The target was a PqqD family protein from Aeromonas, possibly a single domain of it: MPNITVYDMMAEIYVSAHFRKIRHDNDTGFLMIMGDNIELSYFNDSAKDMLSTLINNKQCQVKDIFNEITSLYDAPEMQLKNDIVDFLRDMQWKGLISLRVDKTF

The starting binder was a nanobody (VHH): QVQLQESGGGLVQPGGSLRLSCAASGSTSSIYQMGWYRQDPGKGRELVALIRNDGRKYYAGSVKGRFTISRDNAKNTVYLEMSSLKPEDTAVYYCNALNWGPGTDVESFWGQGTQVTVSS

This is the structural model for those sequences.
């Protein structure tokens, strides 16, 4: 089996955010994110560190998210890479991001 | 409701140093993160450095080891100390604040920008 991880295949891919609104829910402490389709999605508070780059930049590379996260957490790199991949797949499934090979307009 | 005032930009020779300042005023109690972005003409904004309320910091790889971000909580002011400056660091530098309080919408605030030029 190849030694290339899913993260390695994604690191240069561009992530574009499709958030209309993010609200920190007072009762639960969860984040509520409204995407372009006006559907609400919920995330635990820990997601805010992964979202920081996307909130201020409409587009970044997957490796930019990883580089920020590794500066913030003292955890094994492979665990962080897997966590980022899982998070991005969930976001894409929910329509909150797009993943593209090329920088978009 | 949050206003950001940048200062400290200017012209400097390669290898020189500058200190940027960003003072926050207005409804600052819910600011969870402040930071610096930079933009070359015709390009998108690039994240340079962040500092969070709990003191955690981030630096872009291109500036790590040369730039230091810090915060003076008494003055609601964030600093970017830039050393070993290169021509590639030439850009307009923008201060950013991310407001993230319980029961509120997440809001992002930007300063007007300050020019940094590194040229011999």
């Amino acid at each position: 089996m190849p030694n290339i991880t899913v993260y390695d295949m994604m690191a240069e891919i561009y992530v574009s955010a499709h958030f209309r609104k993010i609200r920190h829910d007072n009762d639960t402490g969860f984040l509520m994110i409204m995407g372009d389709n006006i559907e609400l999605s919920y995330f635990n508070d820990s997601a805010k560190d992964m979202l920081s780059t996307l909130i201020n930049n409409k587009q970044c590379q997957v490796k930019d998210i990883f580089n920020e996260i590794t500066s913030l957490y003292d955890a094994p790199e492979m665990q962080l890479k897997n966590d980022i991949v899982d998070f991005l797949r969930d976001m894409q499934w929910k329509g909150l991001i797009s993943l593209r090979v090329d920088k978009t307009f | 409701q949050v206003q950001l005032q940048e200062s400290g930009g200017g012209l400097v020779q390669p290898g020189g140093s500058l200190r940027l300042s960003c003072a926050a005023s207005g409804s600052t109690s819910s600011i969870y993160q402040m930071g610096w972005y930079r933009q070359d003409p015709g390009k998108g904004r690039e994240l340079v450095a962040l500092i969070r309320n709990d003191g955690r910091k981030y630096y872009a790889g291109s500036v790590k080891g040369r730039f230091t971000i810090s915060r003076d909580n008494a003055k609601n002011t964030v600093y970017l100390e830039m050393s070993s400056l290169k021509p590639e660091d030439t850009a307009v530098y923008y201060c950013n604040a991310l407001n993230w309080g319980p029961g509120t919408d997440v809001e992002s605030f930007w300063g007007q920008g300050t020019q940094v030029t590194v040229s011999s």

Residues are numbered sequentially along each chain, not by an antibody scheme. The site on the target combined a strand, Lys21 to Asp25, with helical surfaces running from Lys48 to Asn56 and from Asn67 to Leu72. The nanobody's CDR3 lay along the strand, while CDR1, CDR2 and several framework residues faced the helices. All structures and outcomes here came from computation, with nothing measured by experiment.

## Candidate 1: R52L

R52L made predicted affinity much lower than that of the starting design, which served as the current lead. The binder's Arg52, in CDR2, had formed salt bridges with the target's Asp49 and Glu68, hydrogen-bonded to its Ser52 and rested against its Leu72. The variant had no reliable pose, plausibly because leucine offered nothing to those acidic groups.

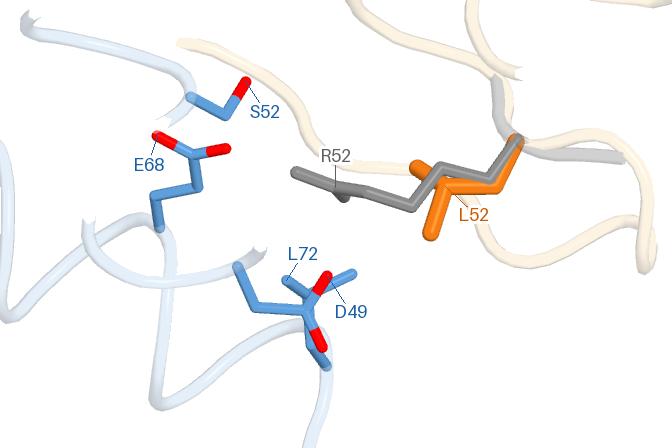
R52L overlaid on the lead's pose, with the old side chain gray, the new one orange, and target Asp49, Ser52, Glu68 and Leu72 blue. These views use one predicted model apiece and draw its polar contacts as dashes; only those that persist from model to model count as bonds in the text.

## Candidate 2: G103R

G103R was predicted to diminish binding sharply. The backbone of the binder's Gly103, in CDR3, had hydrogen-bonded to the target's Arg23 and to the backbone of its His24. No dependable complex emerged with arginine, whose bulk and narrower range of backbone angles may have disturbed this close approach.

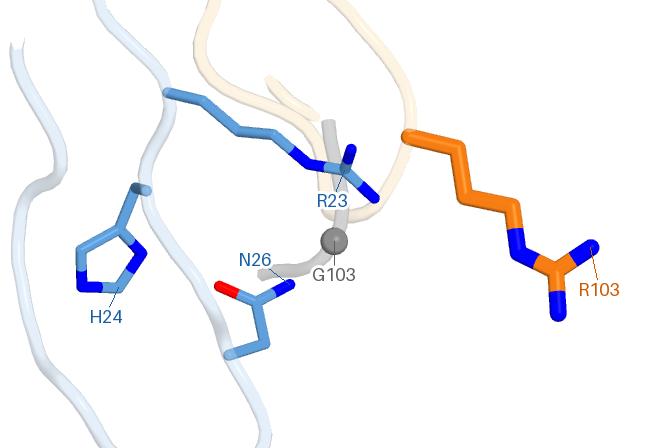
G103R beside target Arg23, His24 and Asn26.

## Candidate 3: L50Y+R56A+Y58N+D105S

L50Y+R56A+Y58N+D105S scored far below the current lead. In CDR2, Leu50 and Tyr58 had leaned on the helix carrying the target's Glu68, and Arg56 had paired with the target's Asp49. In CDR3, Asp105 had formed salt bridges with the target's Lys21 and Arg23. The pose became uncertain, and no single substitution could be blamed.

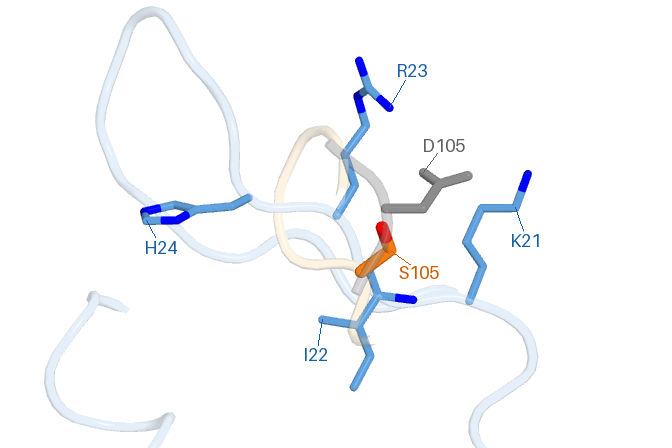
D105S overlaid on the lead's pose, near target Lys21 to His24.

## Candidate 4: Q33T+R56M+K57L+P102S

With Q33T+R56M+K57L+P102S, predicted affinity decreased steeply. The binder's Gln33 had hydrogen-bonded to target Ser52, its Arg56 had paired with target Asp49, and its Pro102 had sat against target His24. Its Lys57 had only grazed the target. The new side chains could not be placed reliably, and their effects were inseparable.

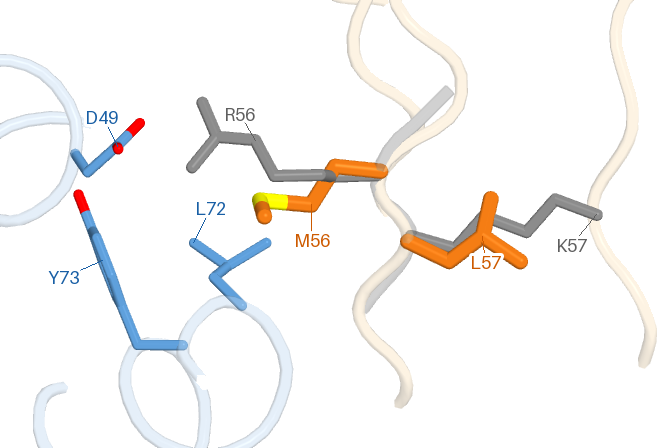
R56M and K57L overlaid on the lead's pose, near target Asp49, Leu72 and Tyr73.

## Candidate 5: T104H

Predicted affinity was much lower with T104H. The binder's Thr104 had shared a backbone hydrogen bond with the target's His24. Histidine could in principle make the same bond, so the contacts did not explain the loss of a credible pose. Threonine's β-branched side chain may have helped keep CDR3 extended.

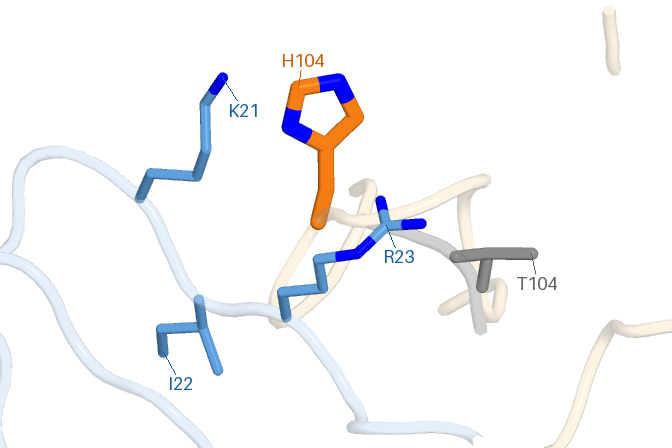
T104H overlaid on the lead's pose, near target Lys21, Ile22 and Arg23.

## Candidate 6: D105P

D105P scored well below the current lead and yielded no trustworthy pose. It removed the binder carboxylate that had paired with the target's Lys21 and Arg23. Proline also restricts the backbone and lacks an amide hydrogen, so lost charge, altered loop shape or both could have been responsible.

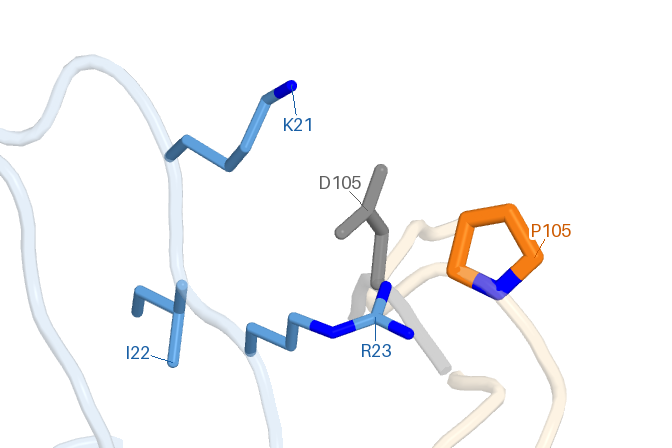
D105P overlaid on the lead's pose, near target Lys21, Ile22 and Arg23.

## Candidate 7: R52P

R52P was predicted to diminish binding greatly. Like leucine, proline could not reproduce the salt bridges from the binder's Arg52 to the target's Asp49 and Glu68, and the pose was again unresolved. Together, the two results suggested a need for a long, positively charged side chain here.

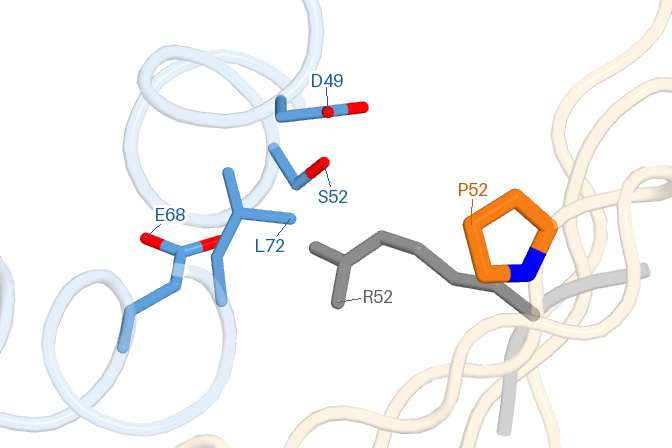
R52P beside target Asp49, Ser52, Glu68 and Leu72.

## Candidate 8: Y58G

Y58G increased predicted affinity and became the current lead. The binder's Tyr58 had lain against the target's Asn67, Glu68 and Ser71, whereas glycine only skimmed its Ser71 and Leu72.

The gains came nearby. The binder's framework Tyr37 left target Asn56 to hydrogen-bond with target Glu68, which also met the binder's Leu47 but lost its salt bridge to Arg52. The binder's Leu50 now reached target Leu72. Removing the ring apparently let this helix settle against the nanobody's body.

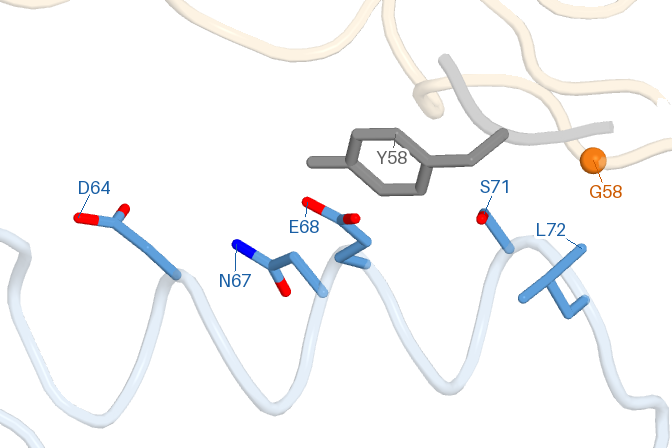
Y58G beside target Asp64, Asn67, Glu68, Ser71 and Leu72.

## Candidate 9: Y59W

Y59W scored below the current lead, which was kept. The binder's Tyr59 had scarcely reached target Ser71, while tryptophan made a backbone hydrogen bond to it. Other gains included a hydrogen bond from binder Tyr32 to target Asp49. However, binder Tyr37 lost its bond to target Glu68, and binder Leu50 parted from target Leu72. Undoing these recently gained contacts may have outweighed the additions.

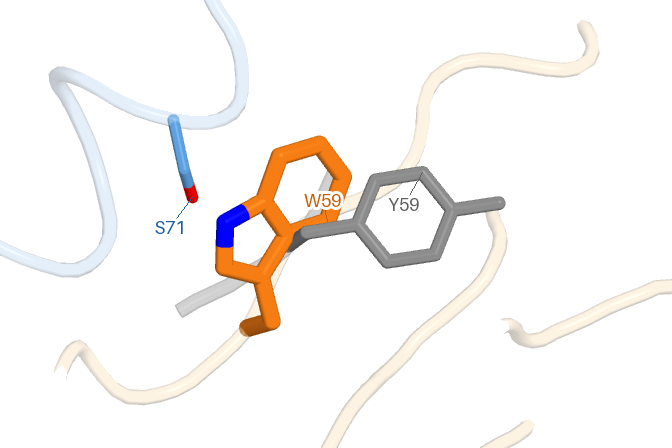
Y59W beside target Ser71.

## Candidate 10: G58R

Predicted affinity decreased markedly with G58R. The binder's Gly58 had left open space beside the target's Ser71 and Leu72, and arginine gave no convincing pose despite the nearby target Glu68. Since glycine had also outscored tyrosine, room seemed more valuable here than a large side chain.

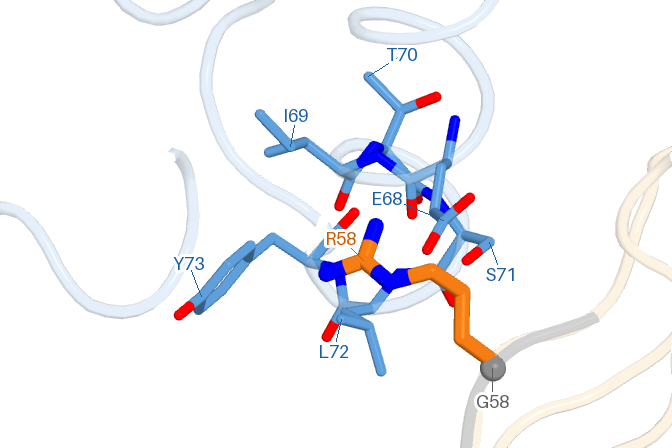
G58R overlaid on the lead's pose, near target Glu68 to Tyr73.

## Candidate 11: Y32I

Y32I left predicted affinity far lower. The ring of the binder's Tyr32, in CDR1, had rested against the target's Lys48. An aromatic face suits lysine's long hydrocarbon stem and charged tip. Shorter, branched isoleucine probably could not supply that surface, though its pose was too uncertain to tell.

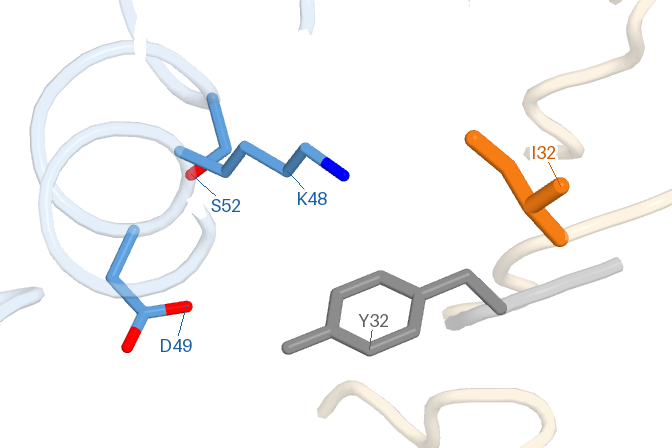
Y32I beside target Lys48, Asp49 and Ser52.

## Candidate 12: G58L+Y59F+T104R+S108V

G58L+Y59F+T104R+S108V was predicted to diminish binding severely, and no firm pose was found. The binder's Gly58 and Tyr59 had made only glancing contact near target Ser71. Its Thr104 had bonded to the backbone of target His24, and its Ser108 had hydrogen-bonded to target Asn56. Refilling position 58 and removing the serine hydroxyl were both possible causes, but neither was isolated.

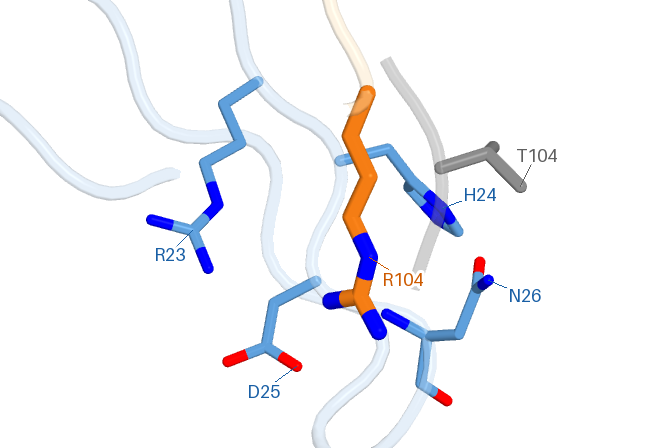
T104R beside target Arg23 to Asn26.

## Candidate 13: G103T

G103T scored far below the current lead. The backbone hydrogen bond between the binder's Gly103 and the target's His24 disappeared, and threonine merely brushed target Asn26. The binder's Trp100 also lost contact with target Ser52. Even a modest side chain thus appeared to displace this part of CDR3.

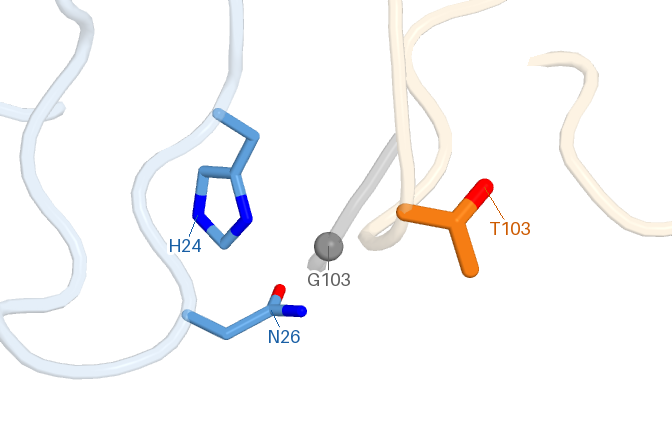
G103T beside target His24 and Asn26.

## Candidate 14: G103P

With G103P, predicted affinity was again much lower. The binder's backbone bond to target His24 could no longer be assessed because the pose was unreliable. Arginine, threonine and proline had all fared poorly, suggesting that the loop depended on glycine's small size or conformational freedom.

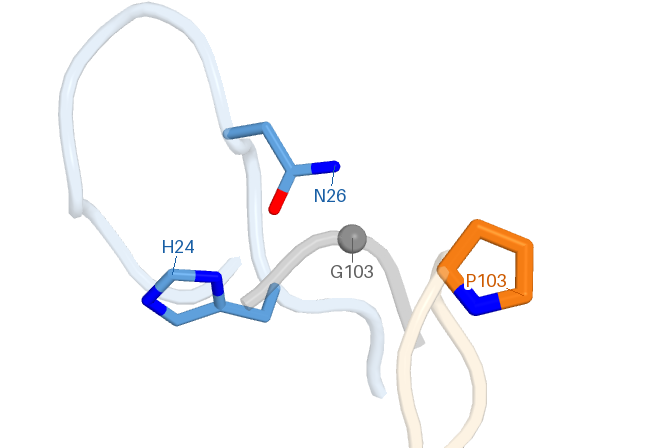
G103P beside target His24 and Asn26.

## Candidate 15: Q33R

Q33R was predicted to boost binding and became the current lead, retaining Gly58. In the preceding lead, the binder's Gln33 had only grazed the target's Asn56 and Leu72. Arginine reached target Glu68 and formed a salt bridge, probably helping by giving that acid a positive partner again.

Elsewhere, the binder's Arg56 bonded to the backbone of target Leu72, its Trp100 shifted from target Ser52 to Ile55, and its Ser108 drew closer to target Asn56. The binder's Arg52 lost its salt bridge to target Asp49.

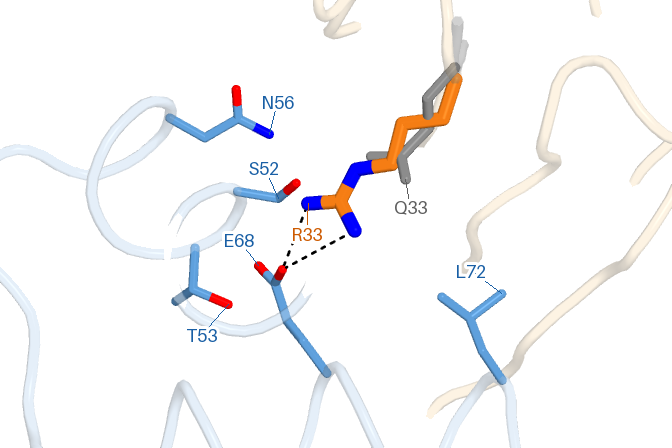
Q33R beside target Ser52, Thr53, Asn56, Glu68 and Leu72.

## Candidate 16: R33Y+G101H+G103H+S108Y

Predicted affinity decreased greatly with R33Y+G101H+G103H+S108Y. The binder lost the charge that paired Arg33 with target Glu68. Rings also replaced its Gly101 and Gly103, near target His24, and its Ser108, beside target Ile55 and Asn56. No credible pose remained. Earlier results made the Gly103 substitution a suspect, but any of the others could have contributed.

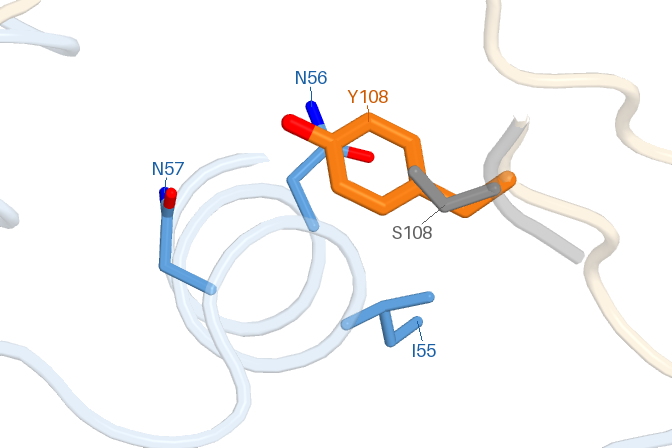
S108Y overlaid on the lead's pose, near target Ile55, Asn56 and Asn57.

## Candidate 17: R33E+K57G+D105S+S108I

R33E+K57G+D105S+S108I scored far below the current lead, with an undetermined pose. Glutamate at binder position 33 would be expected to repel target Glu68. The binder also lost the Asp105 charge facing target Lys21 and Arg23, and the Ser108 hydroxyl facing target Asn56; its Lys57 had been peripheral. These costs could not be separated.

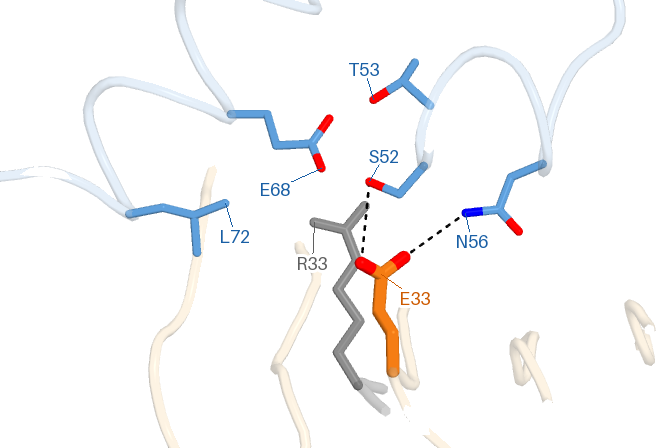
R33E beside target Ser52, Thr53, Asn56, Glu68 and Leu72.

## Candidate 18: R56V+W100M+G101E+P102I

Predicted affinity was higher with R56V+W100M+G101E+P102I, and all four substitutions were carried into the current lead. The binder's Ile102 nestled against the target's His24 and Asn26, which proline had hardly reached. Its Met100 kept tryptophan's contact with target Lys48 and gave up packing against His24, Leu31 and Ile55, but gained a backbone hydrogen bond to His24. Its Glu101, like glycine, made little contact.

In CDR2, Val56 largely withdrew from the target's Leu72 and Tyr73. The binder's Arg52 traded a hydrogen bond with target Tyr73 for its former salt bridge with Asp49, which also bonded to binder Tyr32. The binder's Ser108 lost some packing. A better fit around target His24 and Asp49 may explain the result, but no substitution could be credited alone.

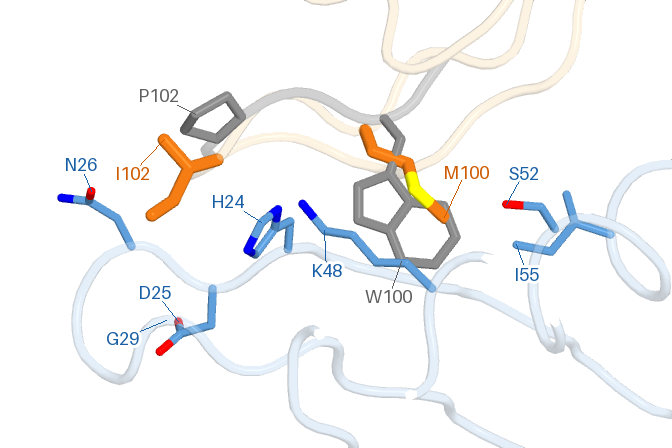
W100M and P102I near target His24, Asn26, Lys48, Ser52 and Ile55.

## Candidate 19: G58L+I102L+D105V+S108D

G58L+I102L+D105V+S108D was predicted to diminish binding substantially. It filled the space at binder Gly58, reshaped the side chain against target His24 and Asn26, removed the charge facing target Lys21 and Arg23, and put an acid beside target Asn56. Without a dependable pose or separate variants, the cause remained open.

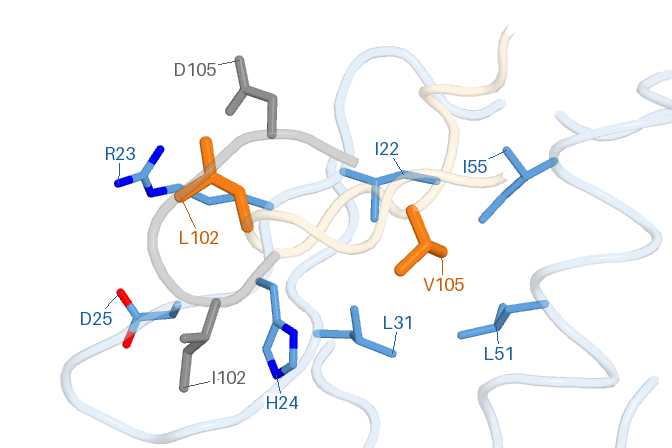
I102L and D105V overlaid on the lead's pose, near target Ile22 to Asp25, Leu31, Leu51 and Ile55.

## What the predictions favored

Candidate 18 was the best design overall, with a confidently modelled interface and much higher predicted affinity than the start. It carried Q33R+R56V+Y58G+W100M+G101E+P102I.

Its sequence was: QVQLQESGGGLVQPGGSLRLSCAASGSTSSIYRMGWYRQDPGKGRELVALIRNDGVKGYAGSVKGRFTISRDNAKNTVYLEMSSLKPEDTAVYYCNALNMEIGTDVESFWGQGTQVTVSS

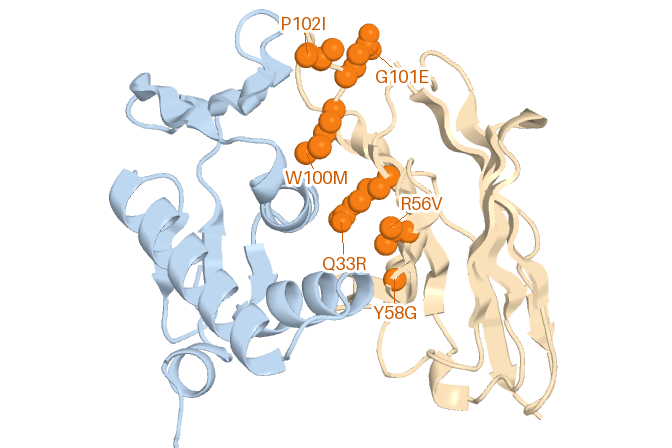
The final complex, with the target pale blue, the binder pale orange and side chains that differ from the start as orange spheres.

Along the target's strand, the predictions favored a CDR3 whose backbone hydrogen-bonded to Ile22 and His24. On the binder, this meant keeping glycine at 103, threonine at 104 and an acid at 105 facing the target's Lys21 and Arg23. Hydrophobic methionine at 100 and isoleucine at 102 suited the site, though they were tested only within a group.

Across the helices, the predictions favored arginines at binder positions 33 and 52 for the target's Glu68 and Asp49, and an aromatic ring at 32 against its Lys48. Glycine at binder position 58 apparently let Tyr37, Leu47 and Leu50 close on the target's Glu68 and Leu72. The target's Asn56 was held by the binder's Asn96, Ser108 and Trp110, none of which was varied alone.

The predictions argued against any side chain at binder position 103, bulk at 58, tryptophan at 59, and loss of the charges at 52 or 105.